# Shaping a minibinder for a nucleotidyltransferase domain

The target is a polymerase beta nucleotidyltransferase domain-containing protein from Ignavibacteria bacterium RIFOXYC2_FULL_35_21, possibly just one domain of it. The site spans a hydrophobic helical face, neighboring strands bearing acidic side chains, and a polar loop.

Target sequence: MAITQENIQMAIDMARDYGATKIVLFGSAINEPEKANDLDLAVDGIKGFKIFSYGNRLEEMLNIHVDVIPLDSNSKFIQHILKYGKVIYES

The starting minibinder has 87 residues: NNMTEEEREKRKKELMELIGKYAVLIINELIKTGKYKGYKGEHSAVHIAYILYKMDKPELFRELSKLSLKELEQGVRMFKRMLRELQ

A model of the two together, with the target as the first chain:
Amino acid sequence: MAITQENIQMAIDMARDYGATKIVLFGSAINEPEKANDLDLAVDGIKGFKIFSYGNRLEEMLNIHVDVIPLDSNSKFIQHILKYGKVIYES
Amino acid sequence: NNMTEEEREKRKKELMELIGKYAVLIINELIKTGKYKGYKGEHSAVHIAYILYKMDKPELFRELSKLSLKELEQGVRMFKRMLRELQ
């Protein structure tokens, strides 16, 4: 399984429709996209239960596993993502 | 792989119970560790967990049943990961 640039662009486009203001790519898709089985995204700006809907809809469109986490959870893991992840969209 | 209606409803109920359970665990962990600082508004997963934490069981099931099976699966994965990263 591979994560392609087209997959990433779709994630951005859909996230904007859901109201996202920032998206950070993390996990294996950064350095080893050809081997990645999951698209791991940290997002800000998506309100309420729509963040569950965004993740589900993206999985449906791409037919890959998508993990979505909120950027504003203020955990050590989020701090790591902000330091080492790749910002793929910011409004 | 078509799931029967009965299997789908059973699975949804299981996921709704898990989401409610994880919401309680997430909020209790944040309170216990002094890391709960309120909300940045409606779009935080912590805020969603807090909303669910405040619901009684009938209300929680009523609201979560509005989500699809796949949306509930996304919620469980997200909350489980959040809890793991808080511990």

All structures here are modeled, so every effect on binding is a prediction rather than a measurement. Each design mutates the best binder so far, the incumbent, and is compared with it.

## Helix 4 and the binder's loops

Q: What does H43->D + M82->Y do?

A: Computed binding goes up, making this the incumbent. In helix 4, M82 has no steady contact, whereas tyrosine packs against target I69, F77 and I78 and hydrogen-bonds to S73. Binder loop position 43 loosens its contact with target K47. The tyrosine looks the likelier contributor, though neither mutation is tested alone.

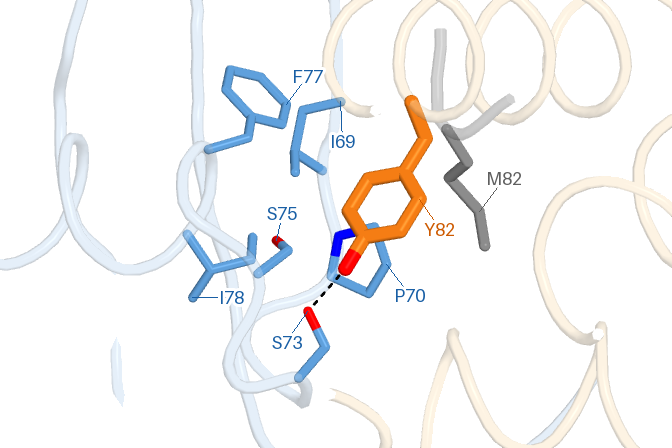
M82->Y near target I69, S73, F77 and I78, with the old side chain gray, the new one orange and target residues blue. Here and below, any dashes link polar atoms that lie close in one sampled model; the text follows the consensus of the predictions, so the two can differ.

Q: How does G75->D fare?

A: It is far less likely to bind, by the model, which finds no convincing placement. This helix 4 glycine grazes target F52, so aspartate probably forces bulk and charge against an aromatic ring.

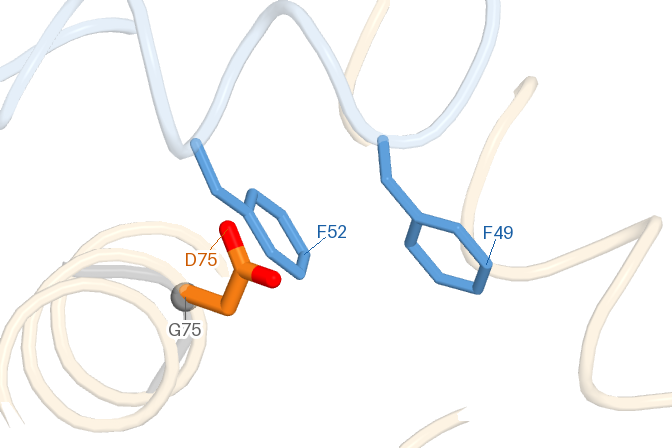
G75->D overlaid on the earlier pose, beside target F49 and F52.

Q: What about E71->R?

A: Predicted affinity is much lower, and the pose is uncertain. E71, in helix 4, hydrogen-bonds to target S53 and rests against N56. A longer side chain of opposite charge may suit that polar spot poorly.

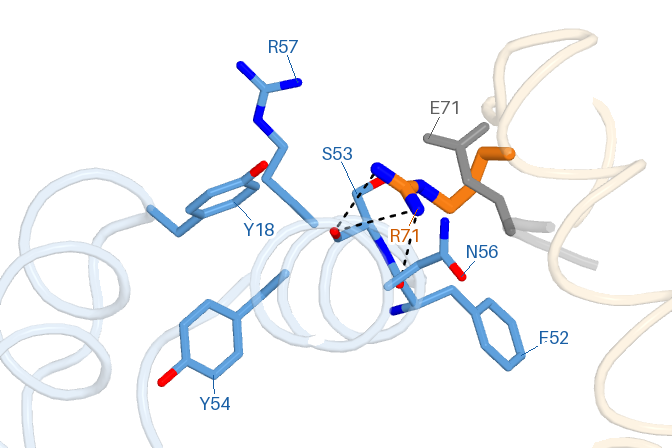
E71->R near target S53, N56 and R57.

Q: What follows from K35->E + Y36->F?

A: Computed binding goes up sharply, and both loop mutations join the incumbent. Glutamate keeps the lysine's contacts with target N74 and S75 and adds a hydrogen bond to the backbone of K76. An acid plausibly suits that lysine's neighborhood. Neither ring at binder position 36 makes steady contact.

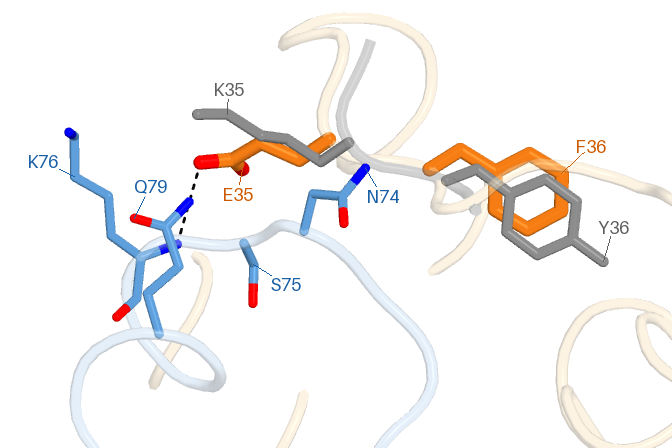
K35->E + Y36->F beside target N74, S75 and K76.

## The hydrophobic face and its charged rim

Q: How does R81->F compare?

A: It is inferior by the score. Phenylalanine preserves this helix 4 position's packing on target F26 and I69 and adds F77, but gives up salt bridges to D40 and D67. The extra packing apparently cannot repay that loss.

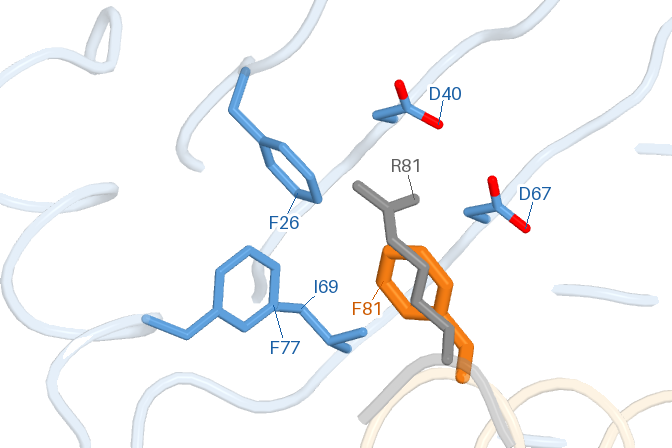
R81->F among target F26, D40, D67, I69 and F77.

Q: What happens with I19->E?

A: Predicted affinity is far lower, with no reliable pose. I19, in helix 1, only brushes target F52, but a charge here may disturb the hydrophobic surface or the binder's own core.

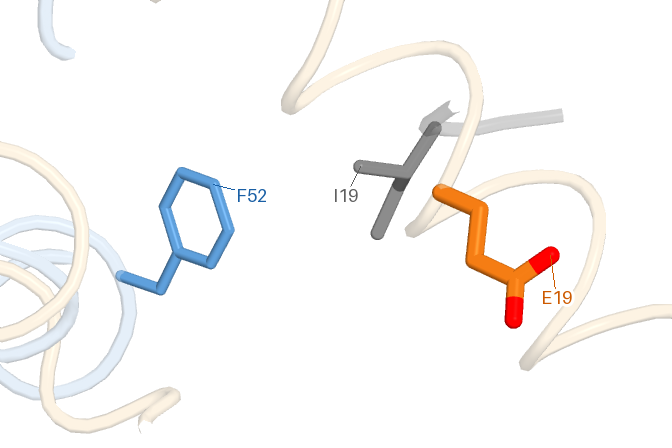
I19->E overlaid on the earlier pose, near target F52.

Q: And E35->D + M78->V?

A: Computed binding goes down steeply. Aspartate keeps the contacts with target N74 and S75 but loses the bond to K76. In helix 4, methionine nestles among target I51, F52, V68 and P70, a hollow that the shorter valine hardly reaches. This design cannot separate the two effects.

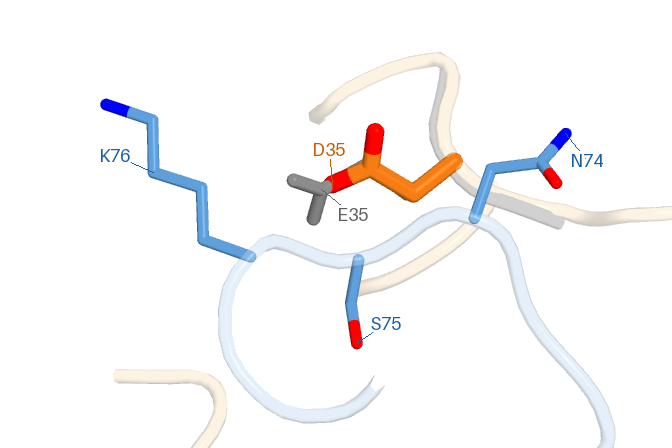
E35->D beside target N74, S75 and K76.

Q: Where does Q74->M + R77->I land?

A: It is markedly inferior by the score. Both positions lie in helix 4. Methionine packs more widely but forfeits glutamine's hydrogen bonds to the target backbone at G55 and V66. Isoleucine loses arginine's salt bridges to target E59 and D67 and its bond to V66. This rim seems to need polar partners.

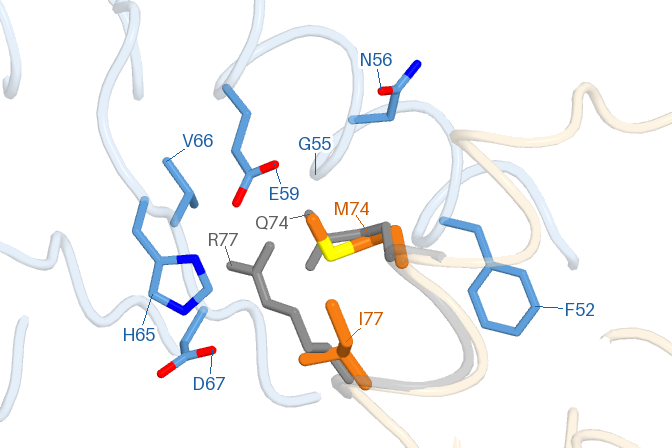
Q74->M + R77->I near target G55, E59, V66 and D67.

Q: What comes of L52->M + E71->R?

A: The pair is much less likely to bind, by the model. In helix 2, methionine keeps leucine's contact with target F49 and adds F52. Arginine retains the S53 hydrogen bond but sits close to target R57. Repulsion between them could also explain the earlier E71->R result.

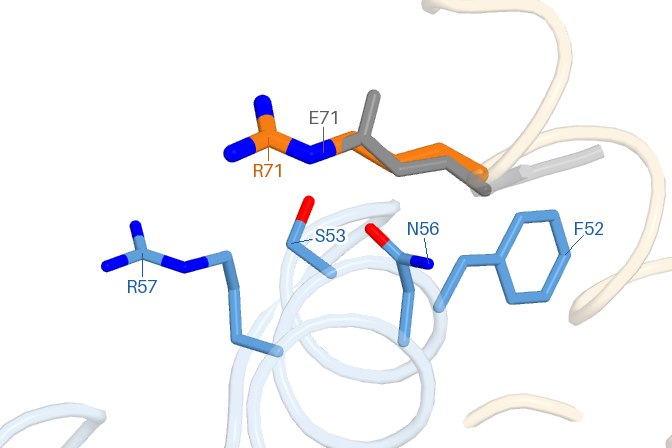
E71->R among target F52, S53, N56 and R57.

Q: What is the effect of E63->W + R81->E?

A: Predicted affinity is much lower, and no dependable pose emerges. E63, in helix 3, packs on target F49, where tryptophan might be too bulky. Glutamate at binder position 81 would face target D40 and D67, likely turning attraction into repulsion.

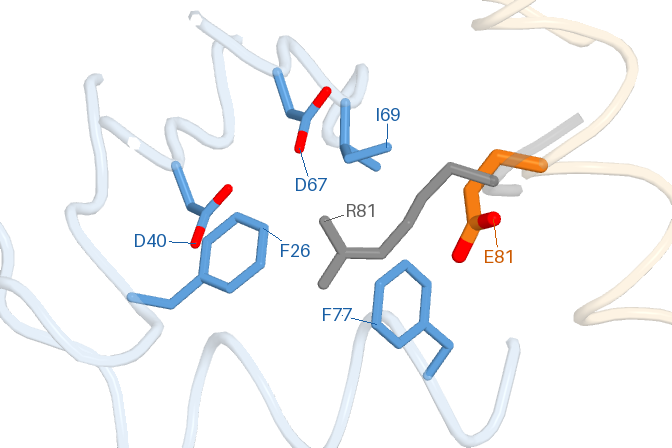
R81->E near target F26, D40 and D67.

Q: How about H47->K + R81->H?

A: Computed binding goes down a long way. In helix 2, lysine loses histidine's hydrogen bond and packing with target D72. Histidine at binder position 81 behaves like phenylalanine, touching target F26, I69 and F77 without either salt bridge. Both losses may matter.

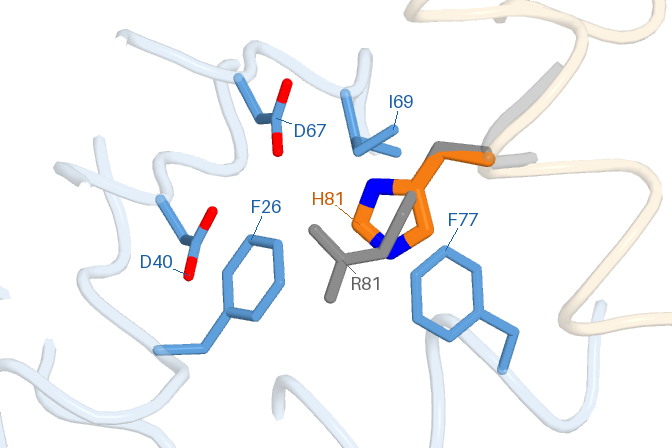
R81->H among target F26, D40, D67 and F77.

## Around the target's D72–S75 loop

Q: What does E35->K do?

A: Predicted affinity is far lower. Lysine holds none of glutamate's contacts with target N74, S75 and K76, and binder L30 and K37 also slip off that loop. Since binder F36 remains, this points to position 35 as the source of the earlier gain.

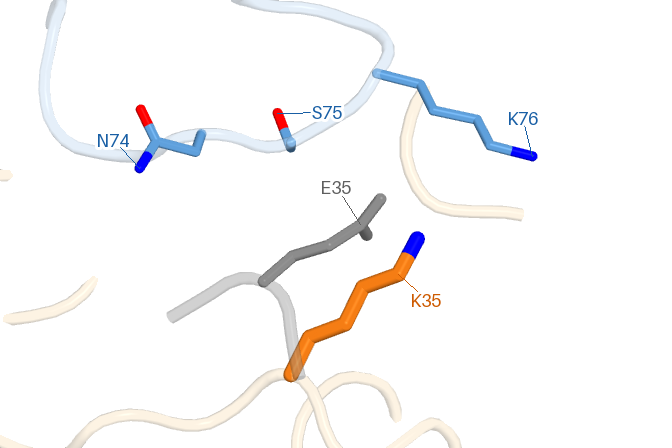
E35->K beside target N74, S75 and K76.

Q: How does A45->L turn out?

A: It is far inferior by the score. This helix 2 alanine just skims target G48. Leucine reaches target P70, but binder L30 and E35 lose hold of S73 and N74. The added bulk may nudge the binder out of position.

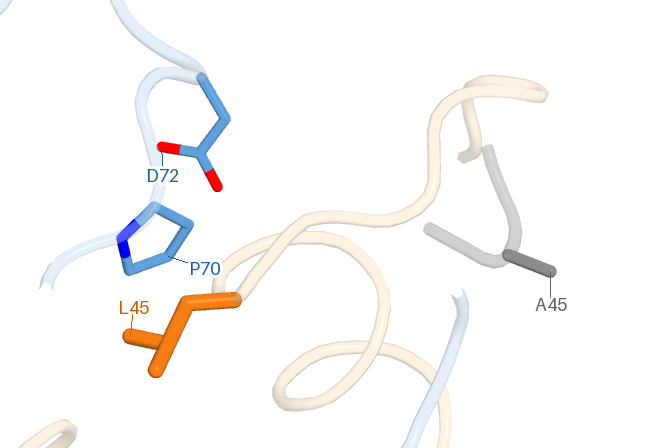
A45->L near target P70 and D72, with the old binder overlaid on the new pose.

Q: What results from E35->M + V46->Q?

A: Computed binding goes down substantially. Methionine lacks glutamate's hydrogen bonds and only grazes target N74 and S75, consistent with that loop preferring an acid. In helix 2, position 46 trades faint contact with target D44 and I46 for faint contact with D72.

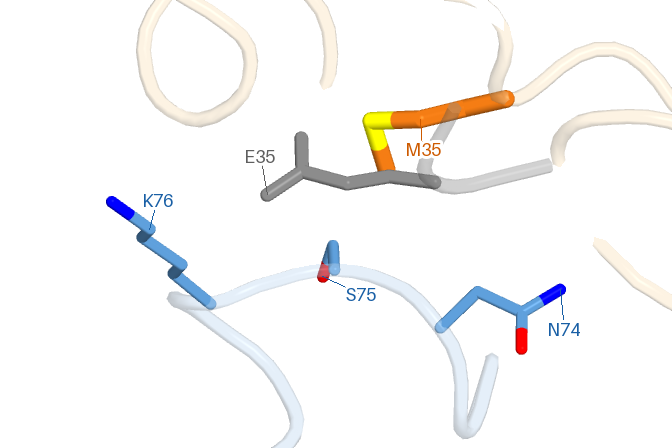
E35->M beside target N74, S75 and K76.

Q: And Y82->F + E85->S?

A: This design is far less likely to bind, by the model. Without the hydroxyl, binder position 82 loses hydrogen bonds to target D72 and S73, plus packing on P70, F77 and I78. Serine, further along helix 4, still touches target F77 as glutamate does, so suspicion falls mainly on the missing hydroxyl.

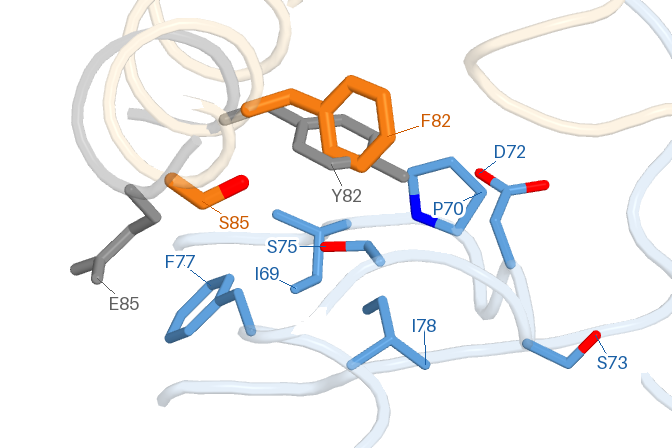
Y82->F + E85->S near target P70, D72, S73 and F77.

Q: What does E35->D do alone?

A: Predicted affinity is higher, and this becomes the incumbent. Aspartate packs on target N74 and S75 without glutamate's hydrogen bonds, so local contacts don't explain the gain. It may come from elsewhere: binder D43 gains a backbone hydrogen bond with target G48, and binder S44 bonds to D72. The result also implicates M78->V in the earlier pairing.

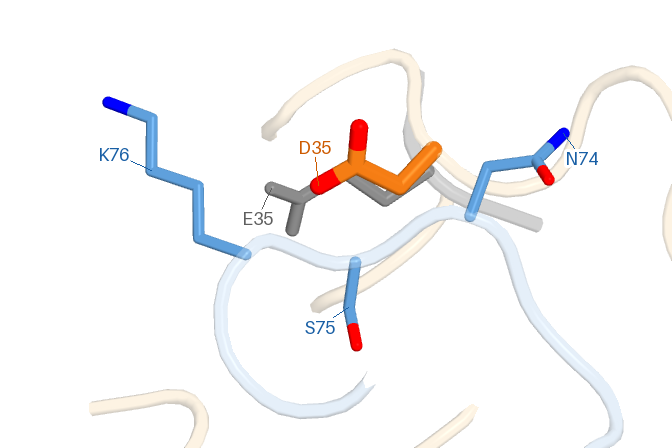
E35->D next to target N74, S75 and K76.

## Helices 2 and 4

Q: How does A45->E + M78->V compare?

A: Computed binding goes down heavily. Binder A45 now packs on target F49 and F52, and glutamate abandons both. Valine again loses methionine's packing on target I51, F52, V68 and P70. Each mutation probably weakens the hydrophobic center.

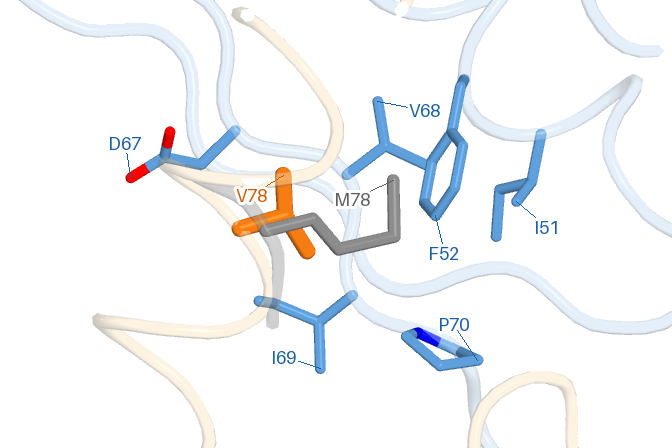
M78->V among target I51, F52, V68 and P70.

Q: What happens with E71->N + Y82->M?

A: It is greatly inferior by the score. Asparagine hydrogen-bonds to target S53 and N56 but lacks glutamate's charge. Methionine keeps only tyrosine's contact with target P70, losing F77 and the bonds to D72 and S73. Either change could contribute.

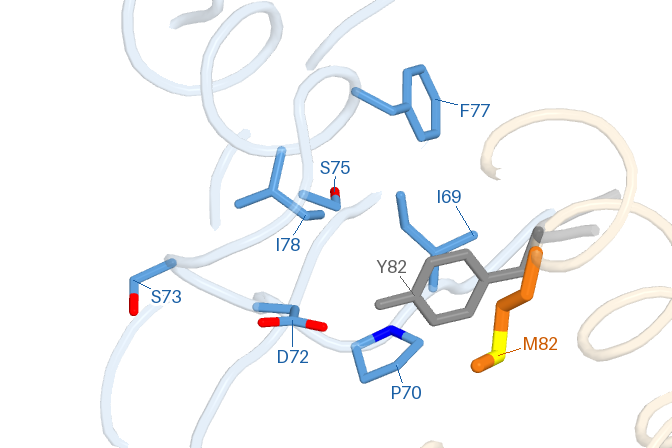
Y82->M near target P70, D72, S73 and F77.

## What this target wants

The best design overall comes from the lone E35->D mutation and carries K35->D + Y36->F + H43->D + M82->Y relative to the start. Its predicted affinity is much higher than the starting binder's, and its interface is modeled with confidence.

Its sequence: NNMTEEEREKRKKELMELIGKYAVLIINELIKTGDFKGYKGEDSAVHIAYILYKMDKPELFRELSKLSLKELEQGVRMFKRYLRELQ

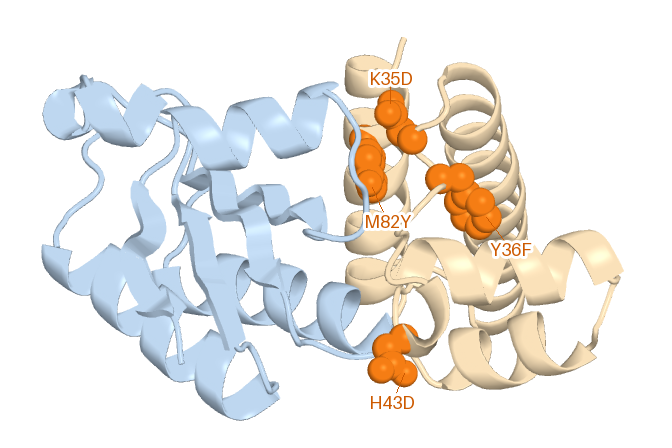
The final complex, with the target pale blue, the binder pale orange and side chains that differ from the start as orange spheres.

The predictions favor a close hydrophobic fit around target F49 and F52. That means a long nonpolar side chain at binder M78, small residues at A45 and G75, and an uncharged one at I19.

Around that center, they favor matched charges and hydrogen bonds. Binder R81 pairs with target D40 and D67, and binder R77 with E59 and D67, the latter supported only by a double mutation. Binder E71 suits the spot by target S53 and R57. Against the target's polar loop, the preferred residues are an acid at binder position 35, ideally aspartate, and tyrosine at 82, which offers both a ring and a hydroxyl.

The models argue against positive charge at binder positions 35 and 71, acids beside target F52, shortening binder M78, and trading salt bridges for extra hydrophobic contact.